Interviewer: The target is a BRCT domain-containing protein from Candidatus Zambryskibacteria: MARSIIDWFADKENKKLFARLLKQIHILPVQSRASDRGALMGKSFVLTGTLEGMSREEAKEKIRELGGKVHESVSKNTDYVIYGRDPGEKFDKAKKLEVRILNEKEFSNMLG

The starting antibody Fv, numbered sequentially along each chain, is: VH: EVQLVESGGGLVQPGGSLRLSCATSGYTGRYIIMHWMRQAPGKGLEWVAGIDPAINSISYADSVKGRFTISVDKSKNTLYLQMNSLRAEDTAVYYCARGATRGVRSLSGVFSVWGQGTLVTVSS VL: DIQMTQSPSSLSASVGDRVTITCRASQDISNLLNWYQQKPGKAPKLLIYYTDRLQSGVPSRFSGSGSGTDYTLTISSLQPEDFATYYCQQGYEDPLTFGAGTKVEIK

Designer: All the structures and binding effects we discuss are computed predictions, and nothing has been measured.

Interviewer: The first round is VL L32Y, in CDR-L1. What happens?

Designer: It brings a large predicted loss, so the starting design remains the baseline. The leucine nestles against target F91, K95 and I101, where an aromatic ring and aliphatic carbons offer a greasy surface. The tyrosine variant cannot be placed reliably on the target. My inference is that its longer, rigid ring and polar tip fit this patch poorly.

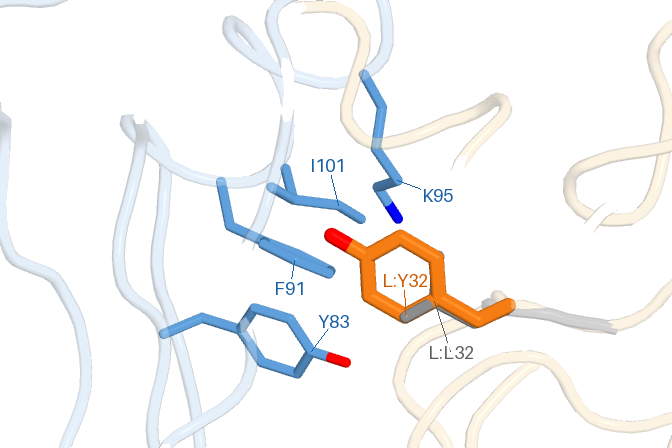
VL L32Y is laid onto the earlier pose near target Y83, F91, K95 and I101, with the old side chain gray, the new one orange and target residues blue. These views use one predicted model apiece and draw its polar contacts as dashes; some don't hold up in repeat predictions, and the text doesn't count them.

Interviewer: What about VH G109R in CDR-H3 together with VL D94Q in CDR-L3?

Designer: The pair gives a predicted gain and becomes the baseline. The glycine has no lasting contact, whereas the arginine hydrogen-bonds to target Y83, lies against I101 and forms a salt bridge with E106. The aspartate only grazes target N103 and K105, while the glutamine hydrogen-bonds to N103 and E106. A positive charge and a neutral amide plausibly suit this acidic spot, but neither change can take the credit alone. The pose also shifts, and hydrogen bonds disappear between VH S57 and target N109 and between VH R105 and the target T78 backbone.

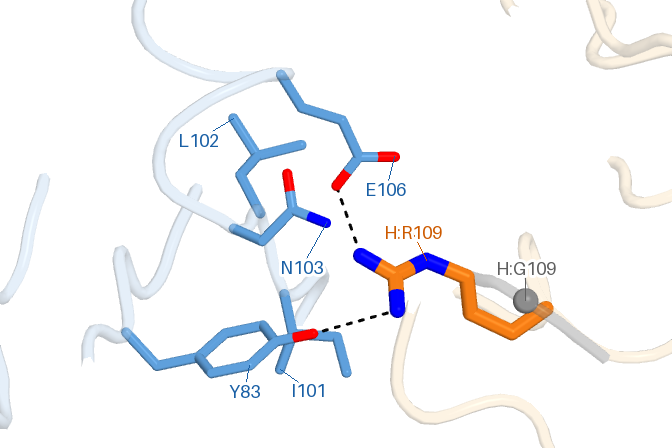
VH G109R is shown with target Y83, I101, L102, N103 and E106.

Interviewer: How does VH S57E, in CDR-H2, compare with that baseline?

Designer: It is a large predicted loss, and serine stays. The serine now only brushes target E106 and N109. Glutamate may put a negative charge too near target E106, although the variant has no dependable pose to confirm that.

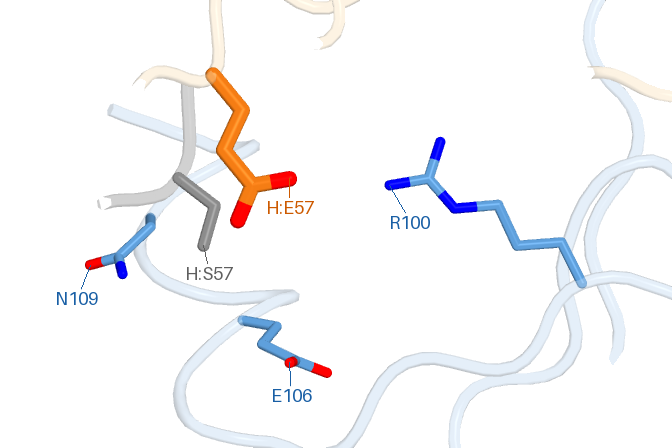
VH S57E appears beside target R100, E106 and N109.

Interviewer: The next round pairs VL Y49N, in the framework, with VL Y92I, in CDR-L3.

Designer: Together they cause a large predicted loss, so neither is kept. VL Y49 rests against target E98 and hydrogen-bonds to it. VL Y92 contacts target Y83 and F91, and its backbone hydrogen-bonds to Y83. Removing both rings probably sacrifices useful packing, but the variant's placement is uncertain, and I cannot divide the blame.

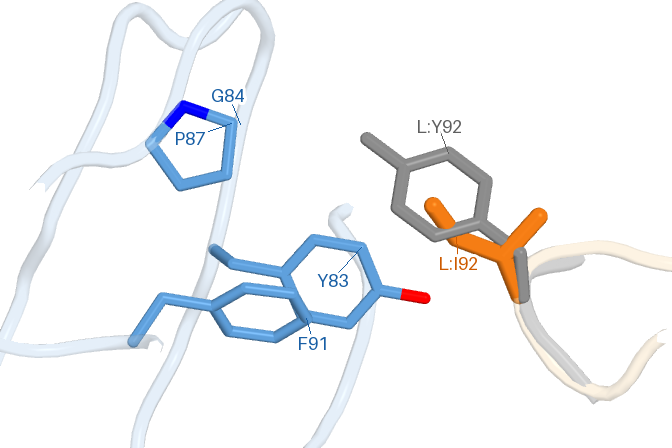
VL Y92I is overlaid on the earlier pose with target Y83, G84, P87 and F91.

Interviewer: And VH V104K, in CDR-H3?

Designer: That yields a predicted gain and joins the baseline. Valine makes no consistent contact, but lysine reaches target N77 and forms a salt bridge with D79. Its length and positive tip appear to suit this polar target loop. Elsewhere, VH S108 gains a hydrogen bond to target R100, while VH I55 loses contact with target L102.

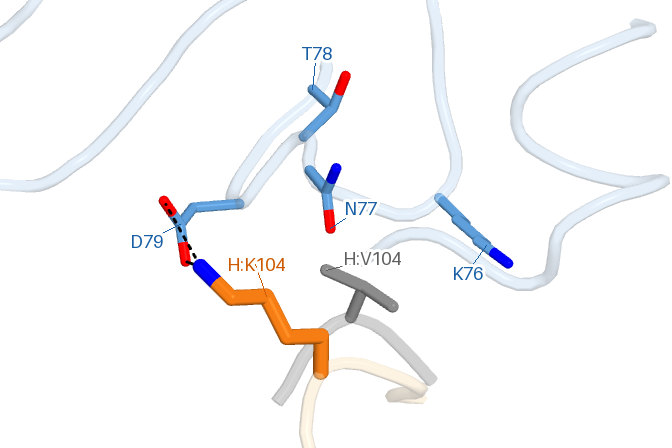
VH V104K is drawn with target K76, N77, T78 and D79.

Interviewer: What does VH D52I do in CDR-H2?

Designer: The predicted loss is large, and aspartate is retained. It forms a salt bridge with target R100, which isoleucine cannot do. No trustworthy pose emerges for the variant, but a likely cost is leaving that arginine beside hydrocarbon instead of a countercharge.

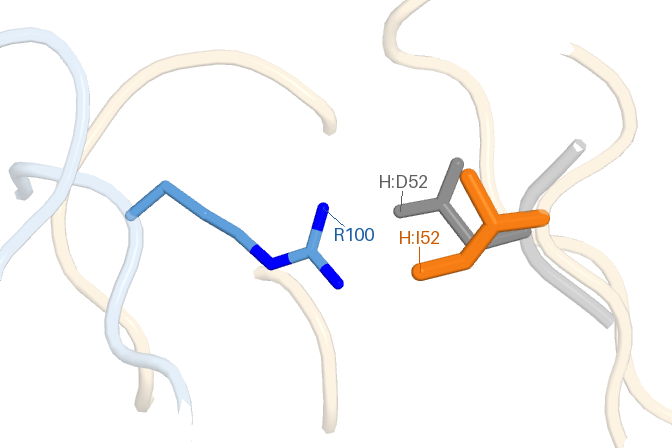
VH D52I is superimposed on the earlier pose beside target R100.

Interviewer: Suppose VH I55L in CDR-H2 comes with VH R105N in CDR-H3.

Designer: The result is a predicted loss, so the baseline stands. Leucine keeps the isoleucine's contacts with target Y80 and M110 and adds L102. Asparagine, however, gives up the arginine's salt bridge with target E98 and only skims T78, D79 and R100. VH R102 picks up a bridge to target E98, and VL Q94 loses its hydrogen bond to target N103. Losing VH R105 could outweigh the extra packing, but this round does not separate the changes.

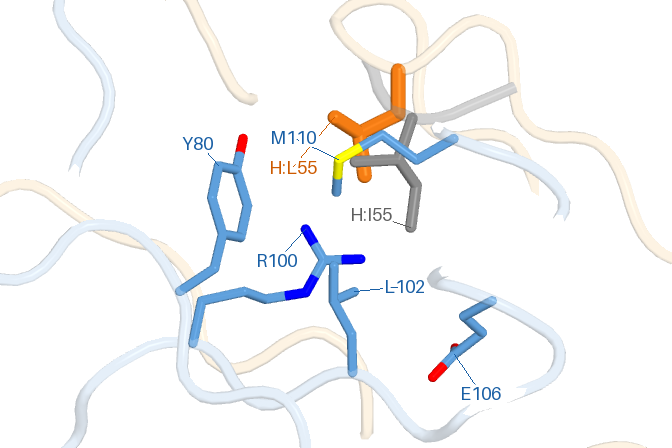
VH I55L is shown among target Y80, R100, L102, E106 and M110.

Interviewer: How does VH S108E fare in CDR-H3?

Designer: It produces a predicted loss and is dropped. Serine sits against target R100 and hydrogen-bonds to it, while glutamate makes a salt bridge instead. Those contacts do not readily explain the loss. Perhaps the small side chain fits better, or another acid adds little where VH D52 already pairs with that arginine.

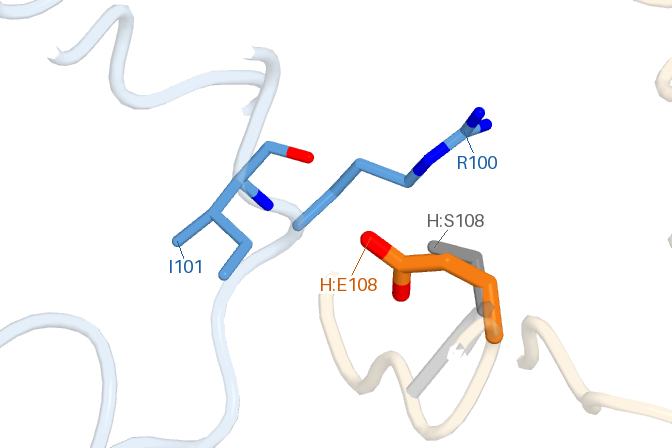
VH S108E appears with target R100 and I101.

Interviewer: What about VL Y50F, in CDR-L2?

Designer: A large predicted loss follows, so tyrosine stays. Tyrosine lies against target K95, whereas phenylalanine makes only glancing contact with K95 and E98. The hydroxyl may help seat the ring among these charged residues, though the contacts do not account for so large an effect.

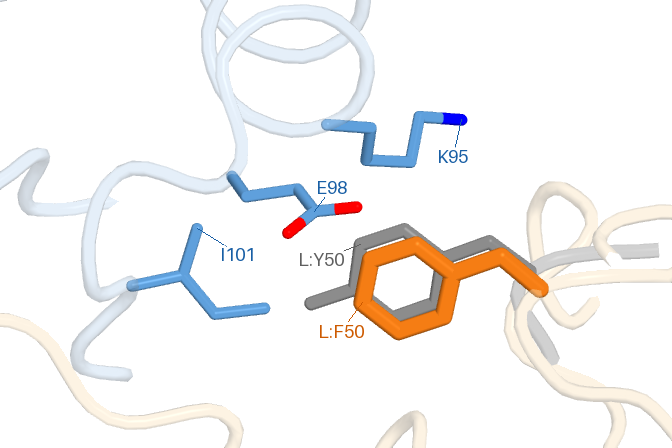
VL Y50F is drawn near target K95, E98 and I101.

Interviewer: Back in CDR-H3, what comes of VH L107R?

Designer: It is a predicted loss, leaving the baseline as it is. Leucine leans on target E98. Arginine preserves that contact and adds a salt bridge, but neighboring VH S108 loses its hydrogen bond to target R100. I infer that the new charge pair does not repay a disturbance to the loop.

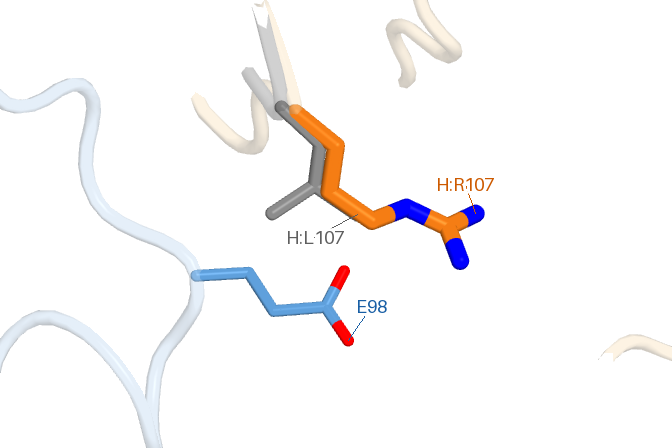
VH L107R is shown beside target E98.

Interviewer: And VH S57F, in CDR-H2?

Designer: This one is a predicted gain, and it enters the baseline. Serine scarcely reaches target E106, while phenylalanine spreads across K105, E106 and N109 on a target helix. Even polar residues have carbon stretches that a ring can cover, which may explain why a neutral aromatic helps where glutamate hurts. Nearby, VH I55 trades contact with target Y80 for E106.

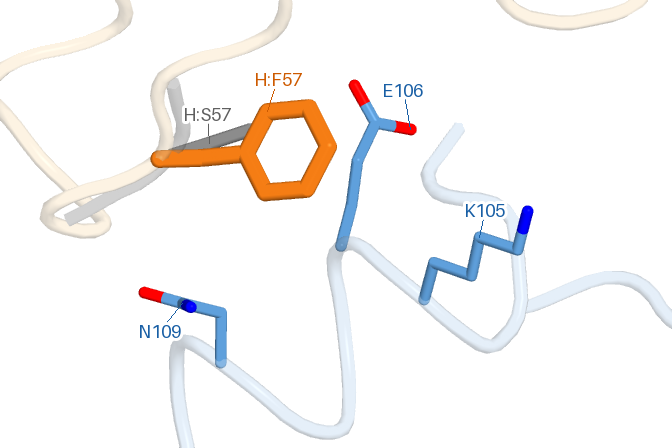
VH S57F appears with target K105, E106 and N109.

Interviewer: What is the effect of VL S30L, in CDR-L1?

Designer: The prediction is essentially unchanged, and serine is kept. Both residues touch target F91 and hydrogen-bond through their backbone to K95, a bond that needs no particular side chain. Leucine also reaches target P87, with no evident benefit.

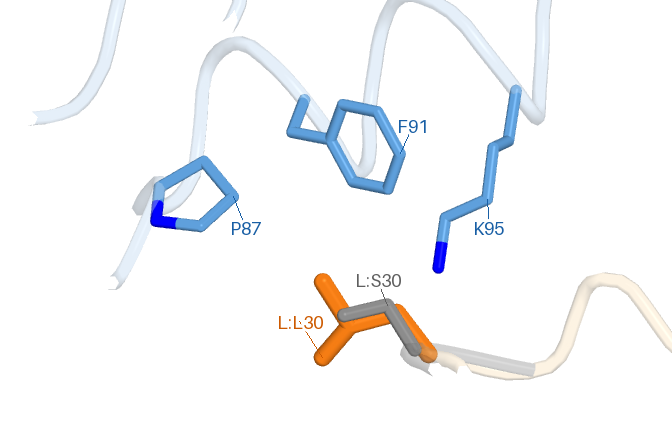
VL S30L is drawn with target P87, F91 and K95.

Interviewer: How about VL Y92F, in CDR-L3?

Designer: Predicted binding stays about level, so the baseline keeps tyrosine. Phenylalanine preserves both the packing and the backbone hydrogen bond with target Y83, although VH R109 no longer rests against that residue. The hydroxyl seems dispensable here, unlike the one on VL Y50.

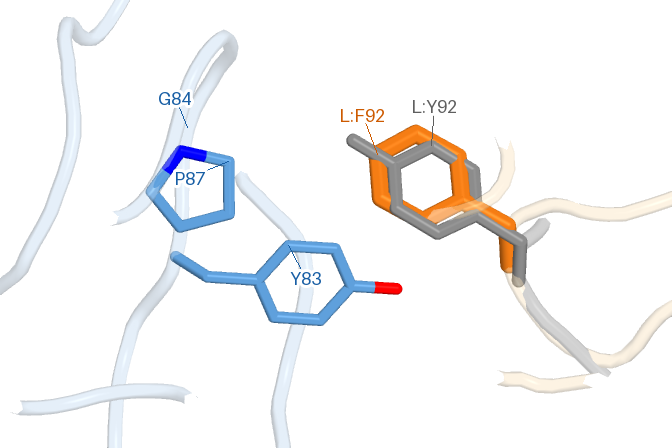
VL Y92F is shown near target Y83, G84 and P87.

Interviewer: What happens with VL Y49W, in the framework?

Designer: It leads to a predicted loss and is set aside. Tryptophan still contacts target E98 but lacks the tyrosine's hydrogen bond. VH R102 gains a salt bridge with target E98, yet VH S106 loses its backbone pairing with that residue, and VH K104 loses its packing against target N77 and its bridge to D79. The bigger ring seems to unsettle CDR-H3 on the other chain.

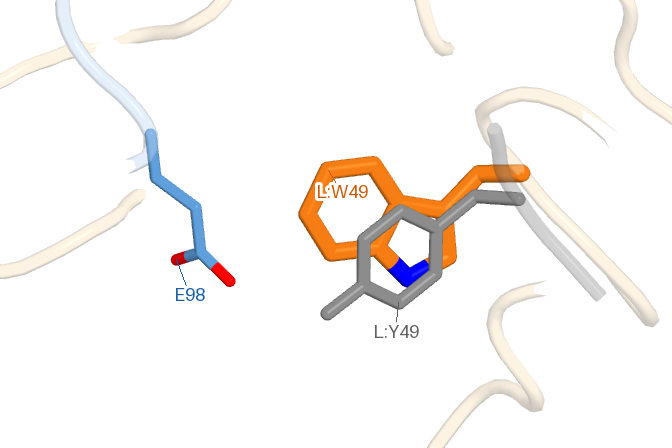
VL Y49W appears beside target E98.

Interviewer: Which design comes out best overall?

Designer: The one carrying VH S57F, VH V104K, VH G109R and VL D94Q. It shows a large predicted gain over the start, with a confidently modelled interface.

Its sequence is: VH: EVQLVESGGGLVQPGGSLRLSCATSGYTGRYIIMHWMRQAPGKGLEWVAGIDPAINFISYADSVKGRFTISVDKSKNTLYLQMNSLRAEDTAVYYCARGATRGKRSLSRVFSVWGQGTLVTVSS VL: DIQMTQSPSSLSASVGDRVTITCRASQDISNLLNWYQQKPGKAPKLLIYYTDRLQSGVPSRFSGSGSGTDYTLTISSLQPEDFATYYCQQGYEQPLTFGAGTKVEIK

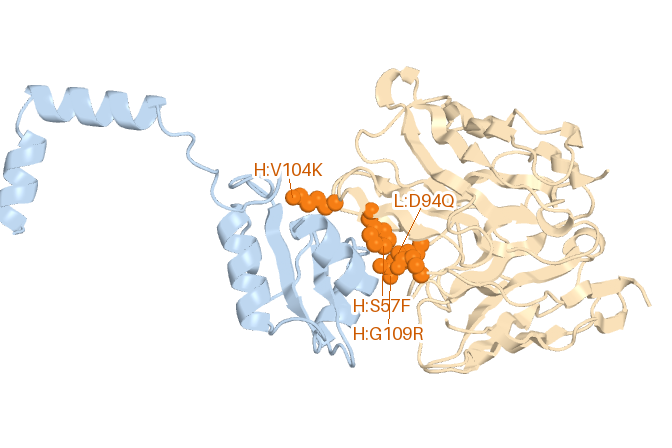
The whole final complex shows the target in pale blue, the binder in pale orange and the side chains that differ from the start as orange spheres.

Interviewer: So what does this target want from a binder?

Designer: The predictions favor well-placed countercharges: an acid at VH 52 for target R100, lysine at VH 104 for target D79, and arginine at VH 109 for target E106. That arginine is supported only in combination with glutamine at VL 94, which bonds to target N103 and E106.

They also favor fitted packing: leucine at VL 32 against target F91, K95 and I101, phenylalanine at VH 57 along the target helix at K105 to N109, and either tyrosine or phenylalanine at VL 92 against target Y83. Tyrosine is preferred at VL 49 and VL 50, facing target E98 and K95, as are leucine at VH 107 and a small hydrogen-bonding residue at VH 108, facing target E98 and R100.

They disfavor extra bulk at VL 32 or VL 49, removing the VL Y50 hydroxyl, a hydrophobic replacement at VH 52, and an acid at VH 57. Nor is every salt bridge worth making. The charges added in the predicted gains go to positions that previously lack steady contact, while those at VH 107 and VH 108 replace residues already engaged with the target and bring predicted losses.